Researcher: The target is a DUF2442 domain-containing protein from Cyanophyceae, possibly just one domain of it: MTTLTLETEPLALQVSVTDKNLIVDLVDGRSLIVPLSWYPRLLQASQKERQNWQLLGDGYAIEWVDLDEHIGIEGLLAGRKSGESNNSFERWLATRGTSSQNEQAKNSNVADS

The starting design is this minibinder: DRAFYRDATRLHLRYFRDKVPLTYPQGQGVFRLFRSIMRNPRLRESFKRAFERVFARGGGDPLDLFGEVLRRFFRENPEAYREYLEILAEQ

Structure prediction before any mutation:
């Protein structure tokens, strides 16, 4: 190990999502506050979806299963935003926004959107 | 146990960030696969055994060692390996 020496493990304890911020309280007592706009799926999500998070890896990552989104705490500490392309985000939006997707795909007889 | 789960999760995220960079959809799929492995007792035990065998030797870059864990796990679990390859084929 030759890069960084961490005195505490960067583990999430709990998560709060406001309209503007993602707030992650760490086991070591620190809190991370980052703009919610860093994570477009969370920005788009309902309050119910935002609240439905789960800790993974004993707190090393956070998952929102309703959004198919996860955030690692080391990445959050490093300032990493979502790496999602606009195309990937738009596909996700289209899929979540319509219960009639099968009807449209049947009529078009074309692939994937 | 907690230490294994914590270490495996950390190494998973670092490995697919630094050694085998993935597109966003590939990263989502691989993380879902990892979660399903950890939630299936048979697969979790298989993964844990591979992890312990590799890291008991020690030595070298932990991410290269984690790559070896994945190779051992996938050799023992070909259905998981096929799912992994399908995920890598996504765009």
């Amino acid at each position: 190990m030759t890069t960084l020496t961490l005195e505490t493990e960067p583990l999430a304890l709990q998560v709060s999502v406001t309209d503007k911020n993602l707030i992650v309280d760490l086991v070591d007592g620190r809190s991370l506050i980052v703009p919610l706009s860093w994570y477009p799926r969370l920005l788009q999500a309902s309050q119910k979806e935002r609240q439905n998070w789960q800790l993974l890896g004993d707190g090393y990552a956070i998952e929102w299963v309703d959004l198919d989104e996860h955030i690692g705490i080391e990445g959050l500490l490093a300032g990493r935003k979502s790496g999602e392309s606009n195309n990937s985000f738009e596909r996700w939006l289209a899929t979540r926004g319509t219960s009639s997707q099968n009807e449209q795909a049947k009529n078009s007889n074309v692939a994937d959107s | 146990d907690r230490a294994f789960y914590r270490d495996a999760t950390r190494l998973h995220l670092r490995y697919f960030r630094d050694k085998v960079p993935l597109t966003y959809p590939q990263g989502q799929g691989v993380f879902r696969l990892f979660r399903s492995i950890m939630r299936n007792p048979r697969l979790r035990e298989s993964f844990k055994r591979a992890f312990e065998r590799v890291f008991a030797r020690g030595g070298g870059d932990p991410l290269d060692l984690f790559g070896e864990v994945l190779r051992r796990f996938f050799r023992e679990n070909p259905e998981a390996y096929r799912e992994y390859l399908e995920i890598l084929a996504e765009q």

Modeller: Every structure and effect on binding here is computed, with nothing measured in an assay.

Researcher: In the model, does Y24H tighten or loosen the complex?

Modeller: It loosens the modelled complex greatly. Binder Tyr24, on helix 2, lies against target Arg41, Gly83 and Glu84 and hydrogen-bonds to Glu69. With histidine, no reliable placement emerges. The smaller ring probably cannot span that patch.

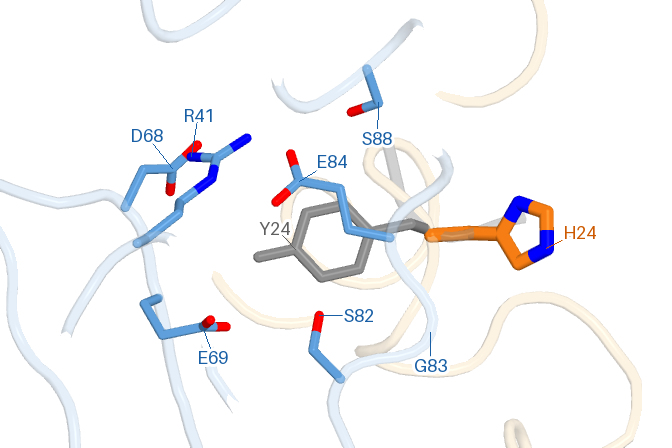
Y24H, laid onto the earlier pose near target Arg41, Glu69, Gly83 and Glu84, with the old side chain gray, the new one orange and target residues blue. The close-ups each come from a single predicted structure, whose polar contacts are dashed; the description keeps to bonds found in a majority of the models.

Researcher: True or false: Q28R with D64E changes predicted binding very little.

Modeller: False; it improves greatly, and this becomes the baseline. On binder helix 2, Gln28 hydrogen-bonds to target His70 and the Asp68 backbone. Arg28 lies along both and adds a salt bridge to Glu69, a plausible benefit on this acidic strand. Binder position 64, on helix 4, makes no lasting contact either way, though the paired swaps share the credit.

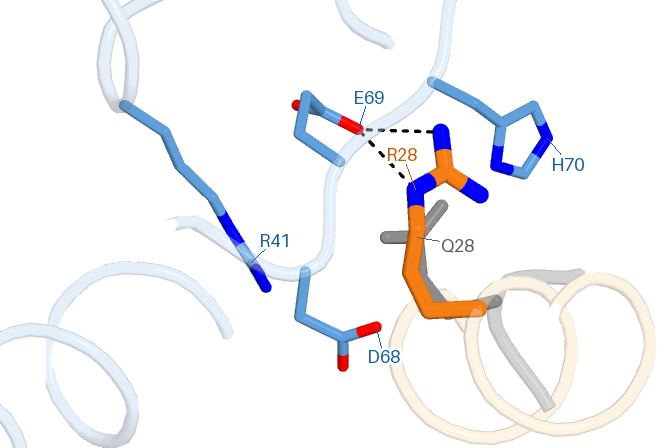
Q28R beside target Asp68, Glu69 and His70.

Researcher: Is the variant with T9M and R10M predicted to bind more strongly than the baseline?

Modeller: No, far more weakly. On binder helix 1, Met9 keeps threonine's contacts with target Gly57 and Tyr60 and adds Leu56 and Ala61, while Met10 meets Tyr60 as arginine does. However, salt bridges from binder Arg2 to target Asp58 and binder Arg28 to target Glu69 vanish, with Arg28 switching to Asp68. The extra bulk or lost charge may unsettle the fit.

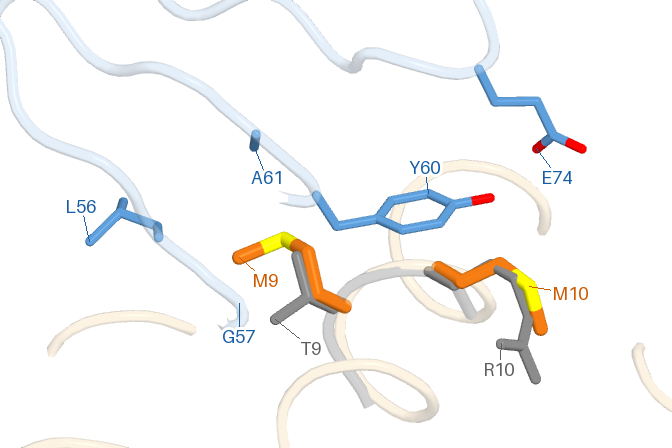
T9M and R10M near target Leu56, Gly57, Tyr60 and Ala61.

Researcher: Does G27R sacrifice predicted strength?

Modeller: No, strength improves, and the swap joins the baseline. Glycine and arginine alike only graze target His70, so contacts don't explain it. Replacing glycine may steady binder helix 2, and positive charge may suit the acidic surface.

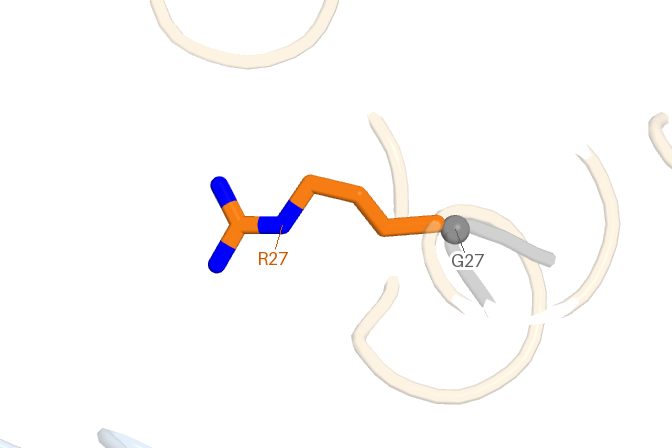
G27R, with no target residue close enough to be drawn.

Researcher: Give me a call on T9V with L13Q: keep, cut, or indifferent?

Modeller: Cut; predicted binding worsens sharply. In the baseline, binder Thr9 rests against target Gly57 and Tyr60, and binder Leu13 brushes Tyr60, Ala61, His70 and Gly72. The variant has no dependable pose. Losing a hydroxyl or making a greasy position polar could each be responsible.

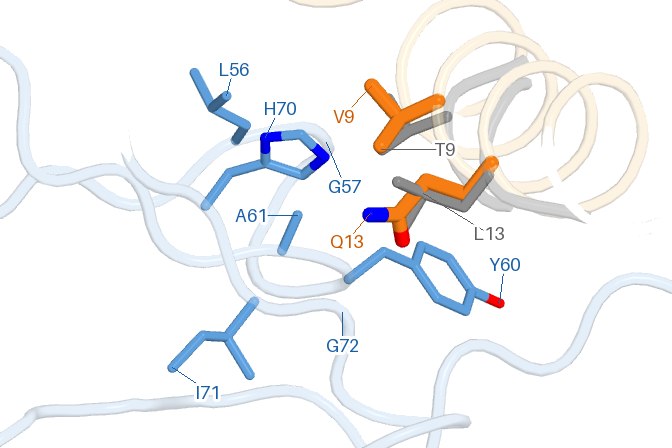
T9V and L13Q near target Gly57, Tyr60, Ala61 and His70.

Researcher: Is binding lost in the model with L13Y and Q91D?

Modeller: Yes, it declines steeply. Binder Tyr13 presses into the patch that leucine only brushes and hydrogen-bonds to the target's Gly72 backbone, but binder Tyr5 loses target Leu56 and Gly57. At the binder's tail, Asp91 gives up glutamine's faint contact with target Arg91. The large ring may displace helix 1, though neither swap is tested alone.

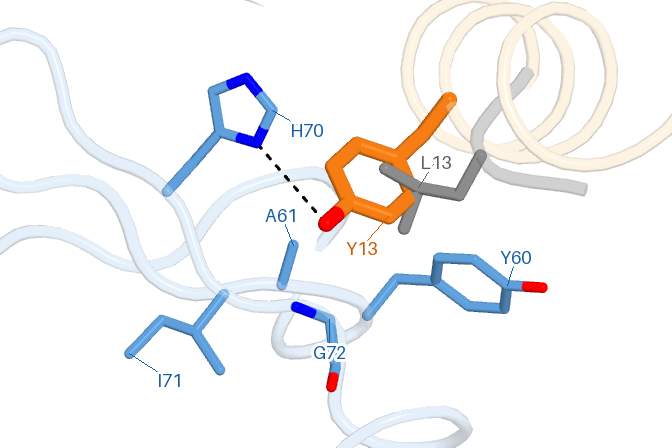
L13Y beside target Tyr60, Ala61, His70 and Gly72.

Researcher: Do Y5R and R17K tighten or loosen the modelled complex?

Modeller: They loosen it considerably. Binder Tyr5 covers target Leu56 and Gly57 and hydrogen-bonds to the Gly57 backbone, whereas arginine hardly reaches Gly57. Further along helix 1, Lys17 stays against target Arg80, as Arg17 does. Losing the ring's contacts is a possible cause, but the swaps can't be separated.

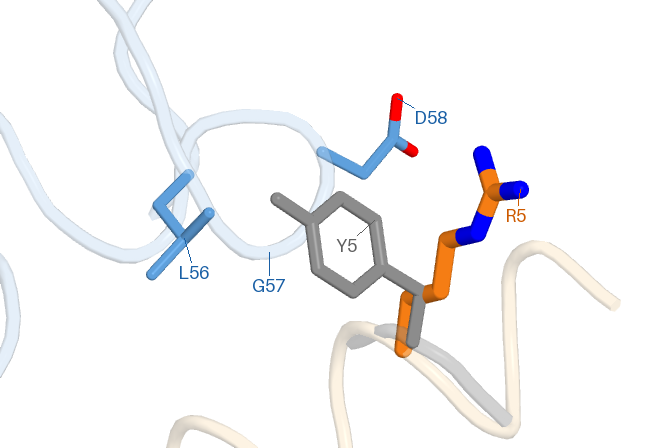
Y5R near target Leu56, Gly57 and Asp58.

Researcher: True or false: R6I with R28L leaves predicted binding about the same.

Modeller: False; it deteriorates badly. Binder Ile6 still touches target Leu11 and Asp58 but cannot form arginine's salt bridge to Asp58. Binder Leu28 loses the bridge to target Glu69 and the hydrogen bond to His70. Hydrocarbon side chains seem poor partners for these acidic spots.

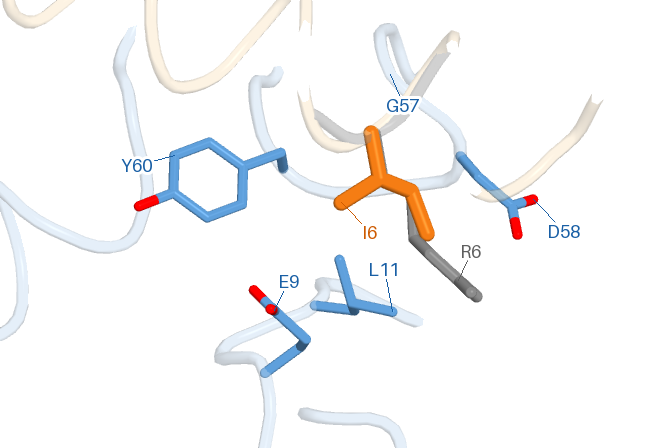
R6I near target Glu9, Leu11 and Asp58.

Researcher: Is the variant with R6L and P25Q a stronger binder in the model?

Modeller: No, much weaker. Binder Leu6 meets target Tyr60, abandoning Leu11 and the Asp58 salt bridge. On binder helix 2, Gln25 loses proline's contact with target Ser88. Both hydrophobic replacements suggest that Arg6's charge matters, although each comes with another swap.

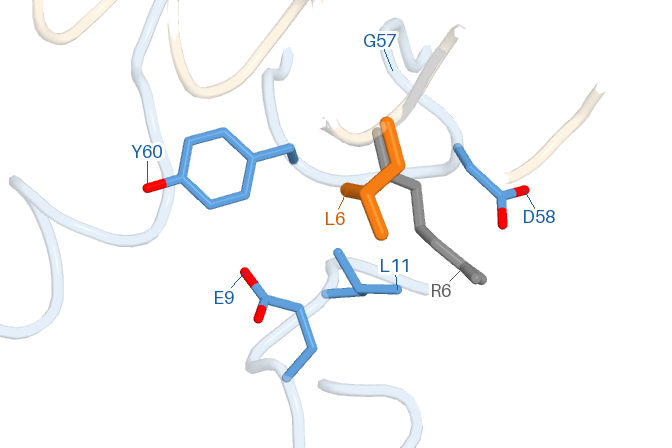
R6L near target Leu11, Asp58 and Tyr60.

Researcher: Does R27Y cost predicted binding strength?

Modeller: Yes, a great deal. Binder Tyr27 sits more firmly against target His70 than arginine does, but binder Tyr24 loses contacts with target Arg41 and Glu69 and its hydrogen bond to Ser82. The ring appears to gain its contact at a neighbour's expense, and it removes a positive charge.

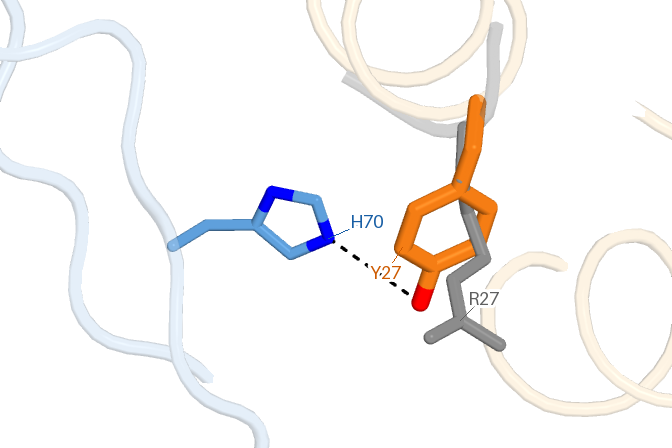
R27Y beside target His70.

Researcher: What is your call on Y24K with R39Y: keep, cut, or indifferent?

Modeller: Cut; predicted binding is far worse. Binder Lys24 forms a salt bridge to target Glu69 and a hydrogen bond to the His70 backbone, but gives up tyrosine's hold on Arg41 and the Ser82 to Glu84 loop. Binder Tyr39 loses arginine's hydrogen bond to target Gln54, and the pose shifts. The new bridge apparently cannot cover those losses.

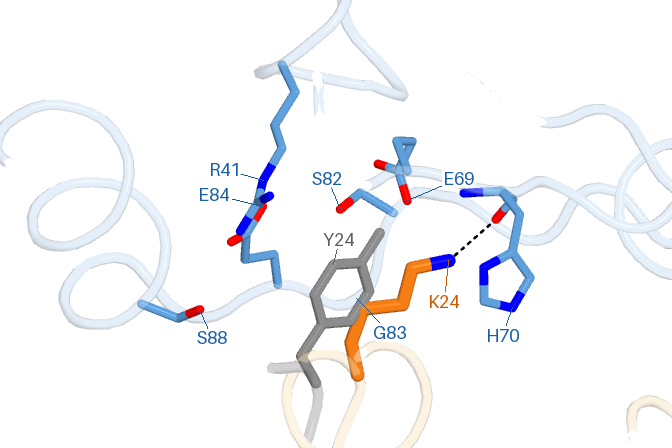
Y24K near target Glu69, His70, Ser82 and Glu84.

Researcher: Is predicted binding lost with L13F and F31R?

Modeller: Yes, it falls sharply. On binder helix 2, Phe31 lies across target Leu56, Ala61, Glu63 and His70, while Arg31 keeps only His70. Binder Phe13 goes beyond leucine's light touch to settle against target Leu56, Ala61 and His70. The binder shifts and its Tyr5 loses contact, perhaps because the new ring intrudes where Phe31 sat.

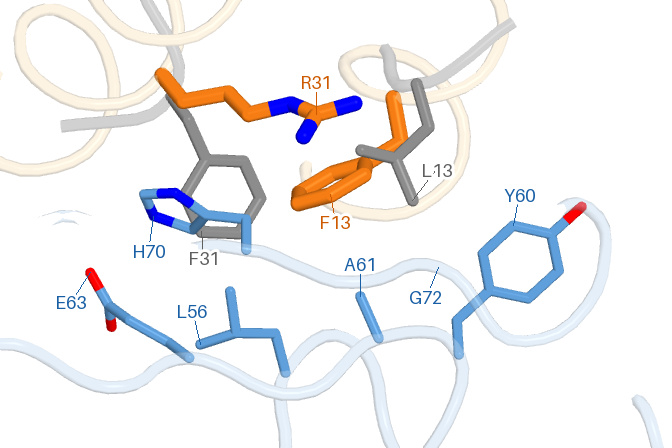
F31R and L13F near target Leu56, Ala61, Glu63 and His70.

Researcher: Does F31R with H12E tighten or loosen the predicted complex?

Modeller: It tightens it, and both swaps enter the baseline. With binder Leu13 retained, Arg31 keeps phenylalanine's contacts with target Leu56, Glu63 and His70 and adds a salt bridge to Glu63. Binder position 12 makes no persistent contact before or after. Binder Tyr5 lets go here too, but Arg6, Thr9 and Arg10 pick up target Leu56 and Gly57 between them. The contrast suggests Phe13 hurts in the previous step, though Glu12 may help in this one.

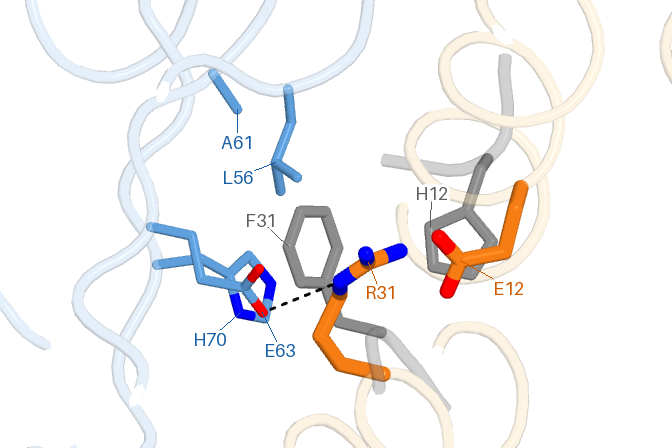
F31R and H12E, with target Leu56, Ala61, Glu63 and His70.

Researcher: True or false: R10E makes little difference to predicted binding.

Modeller: False; it deteriorates greatly. Binder Arg10 lies against target Gly57 and Tyr60 and hydrogen-bonds to the Gly57 backbone. Glutamate keeps only Tyr60 and brings negative charge near target Glu9, where repulsion is likely. Binder Arg2 also loses its bridge to target Asp58.

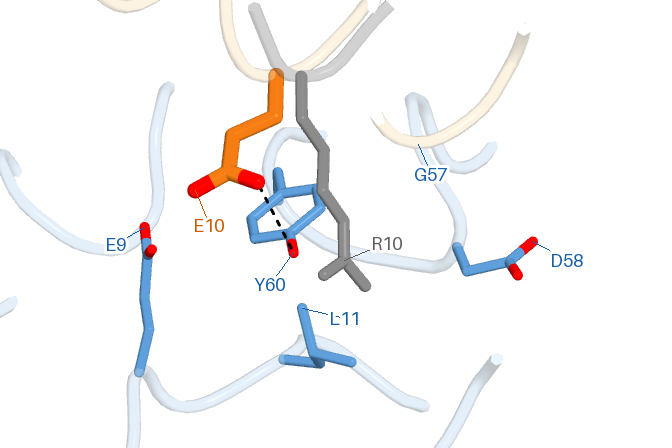
R10E near target Glu9, Gly57, Asp58 and Tyr60.

Researcher: Is the R35Q variant expected to bind more strongly than the baseline?

Modeller: No, far more weakly. On helix 2, binder Arg35 forms a salt bridge with target Glu63 and rests against Val65. Glutamine, shorter and neutral, touches Leu56 instead, and contacts slip at binder Arg2, Arg10 and Tyr24. That bridge probably helps position the whole binder.

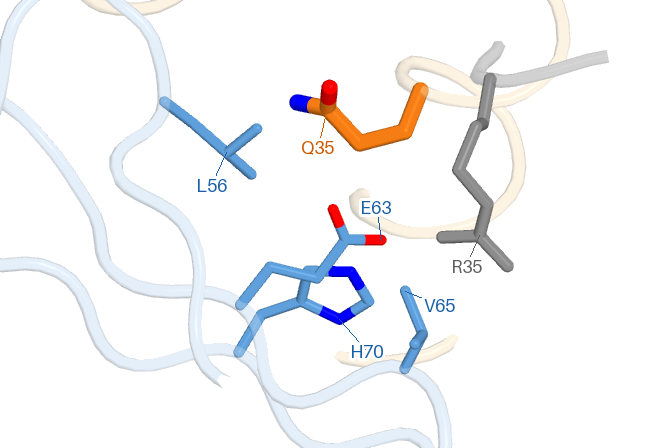
R35Q near target Leu56, Glu63 and Val65.

Researcher: Does Y24Q sacrifice strength in the model?

Modeller: Yes, predicted binding is weaker, so the baseline stays. Binder Tyr24 hydrogen-bonds to target Glu69 and Ser82 and lies against Gly83 and Glu84, whereas glutamine only skims that area. Binder Arg28 also ends up near the like-charged target Arg41. Taken with histidine and lysine, this suggests the site needs tyrosine's broad ring and hydroxyl together.

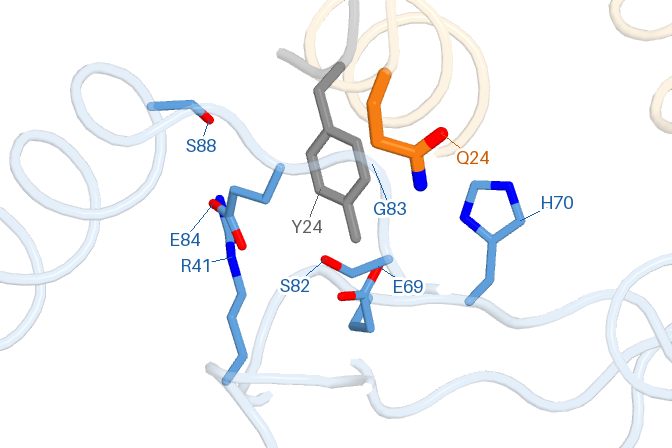
Y24Q near target Glu69, Ser82, Gly83 and Glu84.

Researcher: Which design comes out best overall?

Modeller: The one carrying H12E, G27R, Q28R, F31R and D64E, predicted to bind far better than the start, with a confidently modelled interface: DRAFYRDATRLELRYFRDKVPLTYPQRRGVRRLFRSIMRNPRLRESFKRAFERVFARGGGDPLELFGEVLRRFFRENPEAYREYLEILAEQ

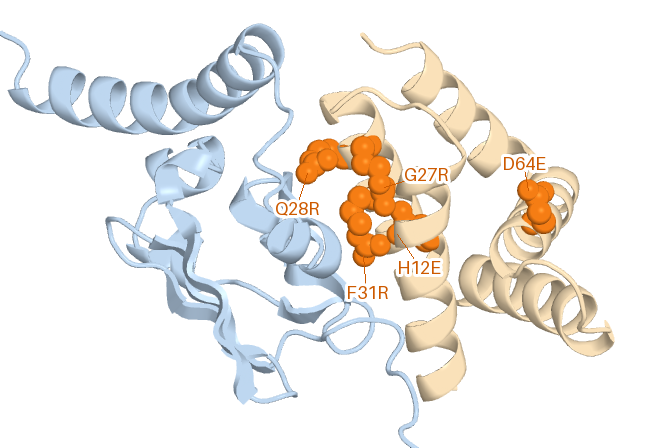
The whole final complex, with the target pale blue, the binder pale orange and side chains that differ from the start as orange spheres.

Researcher: What does this target want from a binder?

Modeller: The predictions favor long, positive side chains facing its acidic strands. On binder helix 2, Arg28 pairs with target Glu69, Arg32 with Asp68, and Arg31 and Arg35 with Glu63. Arg27 sits by target His70, and Tyr24 links target Glu69 to the Ser82 to Glu84 loop.

On binder helix 1, they favor Arg2, Arg6 and Arg10 around target Gly57 and Asp58, with modestly sized Thr9 and Leu13 against target Leu56. That evidence is less direct, since most swaps there come in pairs.

They disfavor replacing binder Tyr24, putting an acid at position 10, trading interface arginines for neutral residues, and adding aromatic bulk at 13 or 27, where extra local contact comes with losses elsewhere.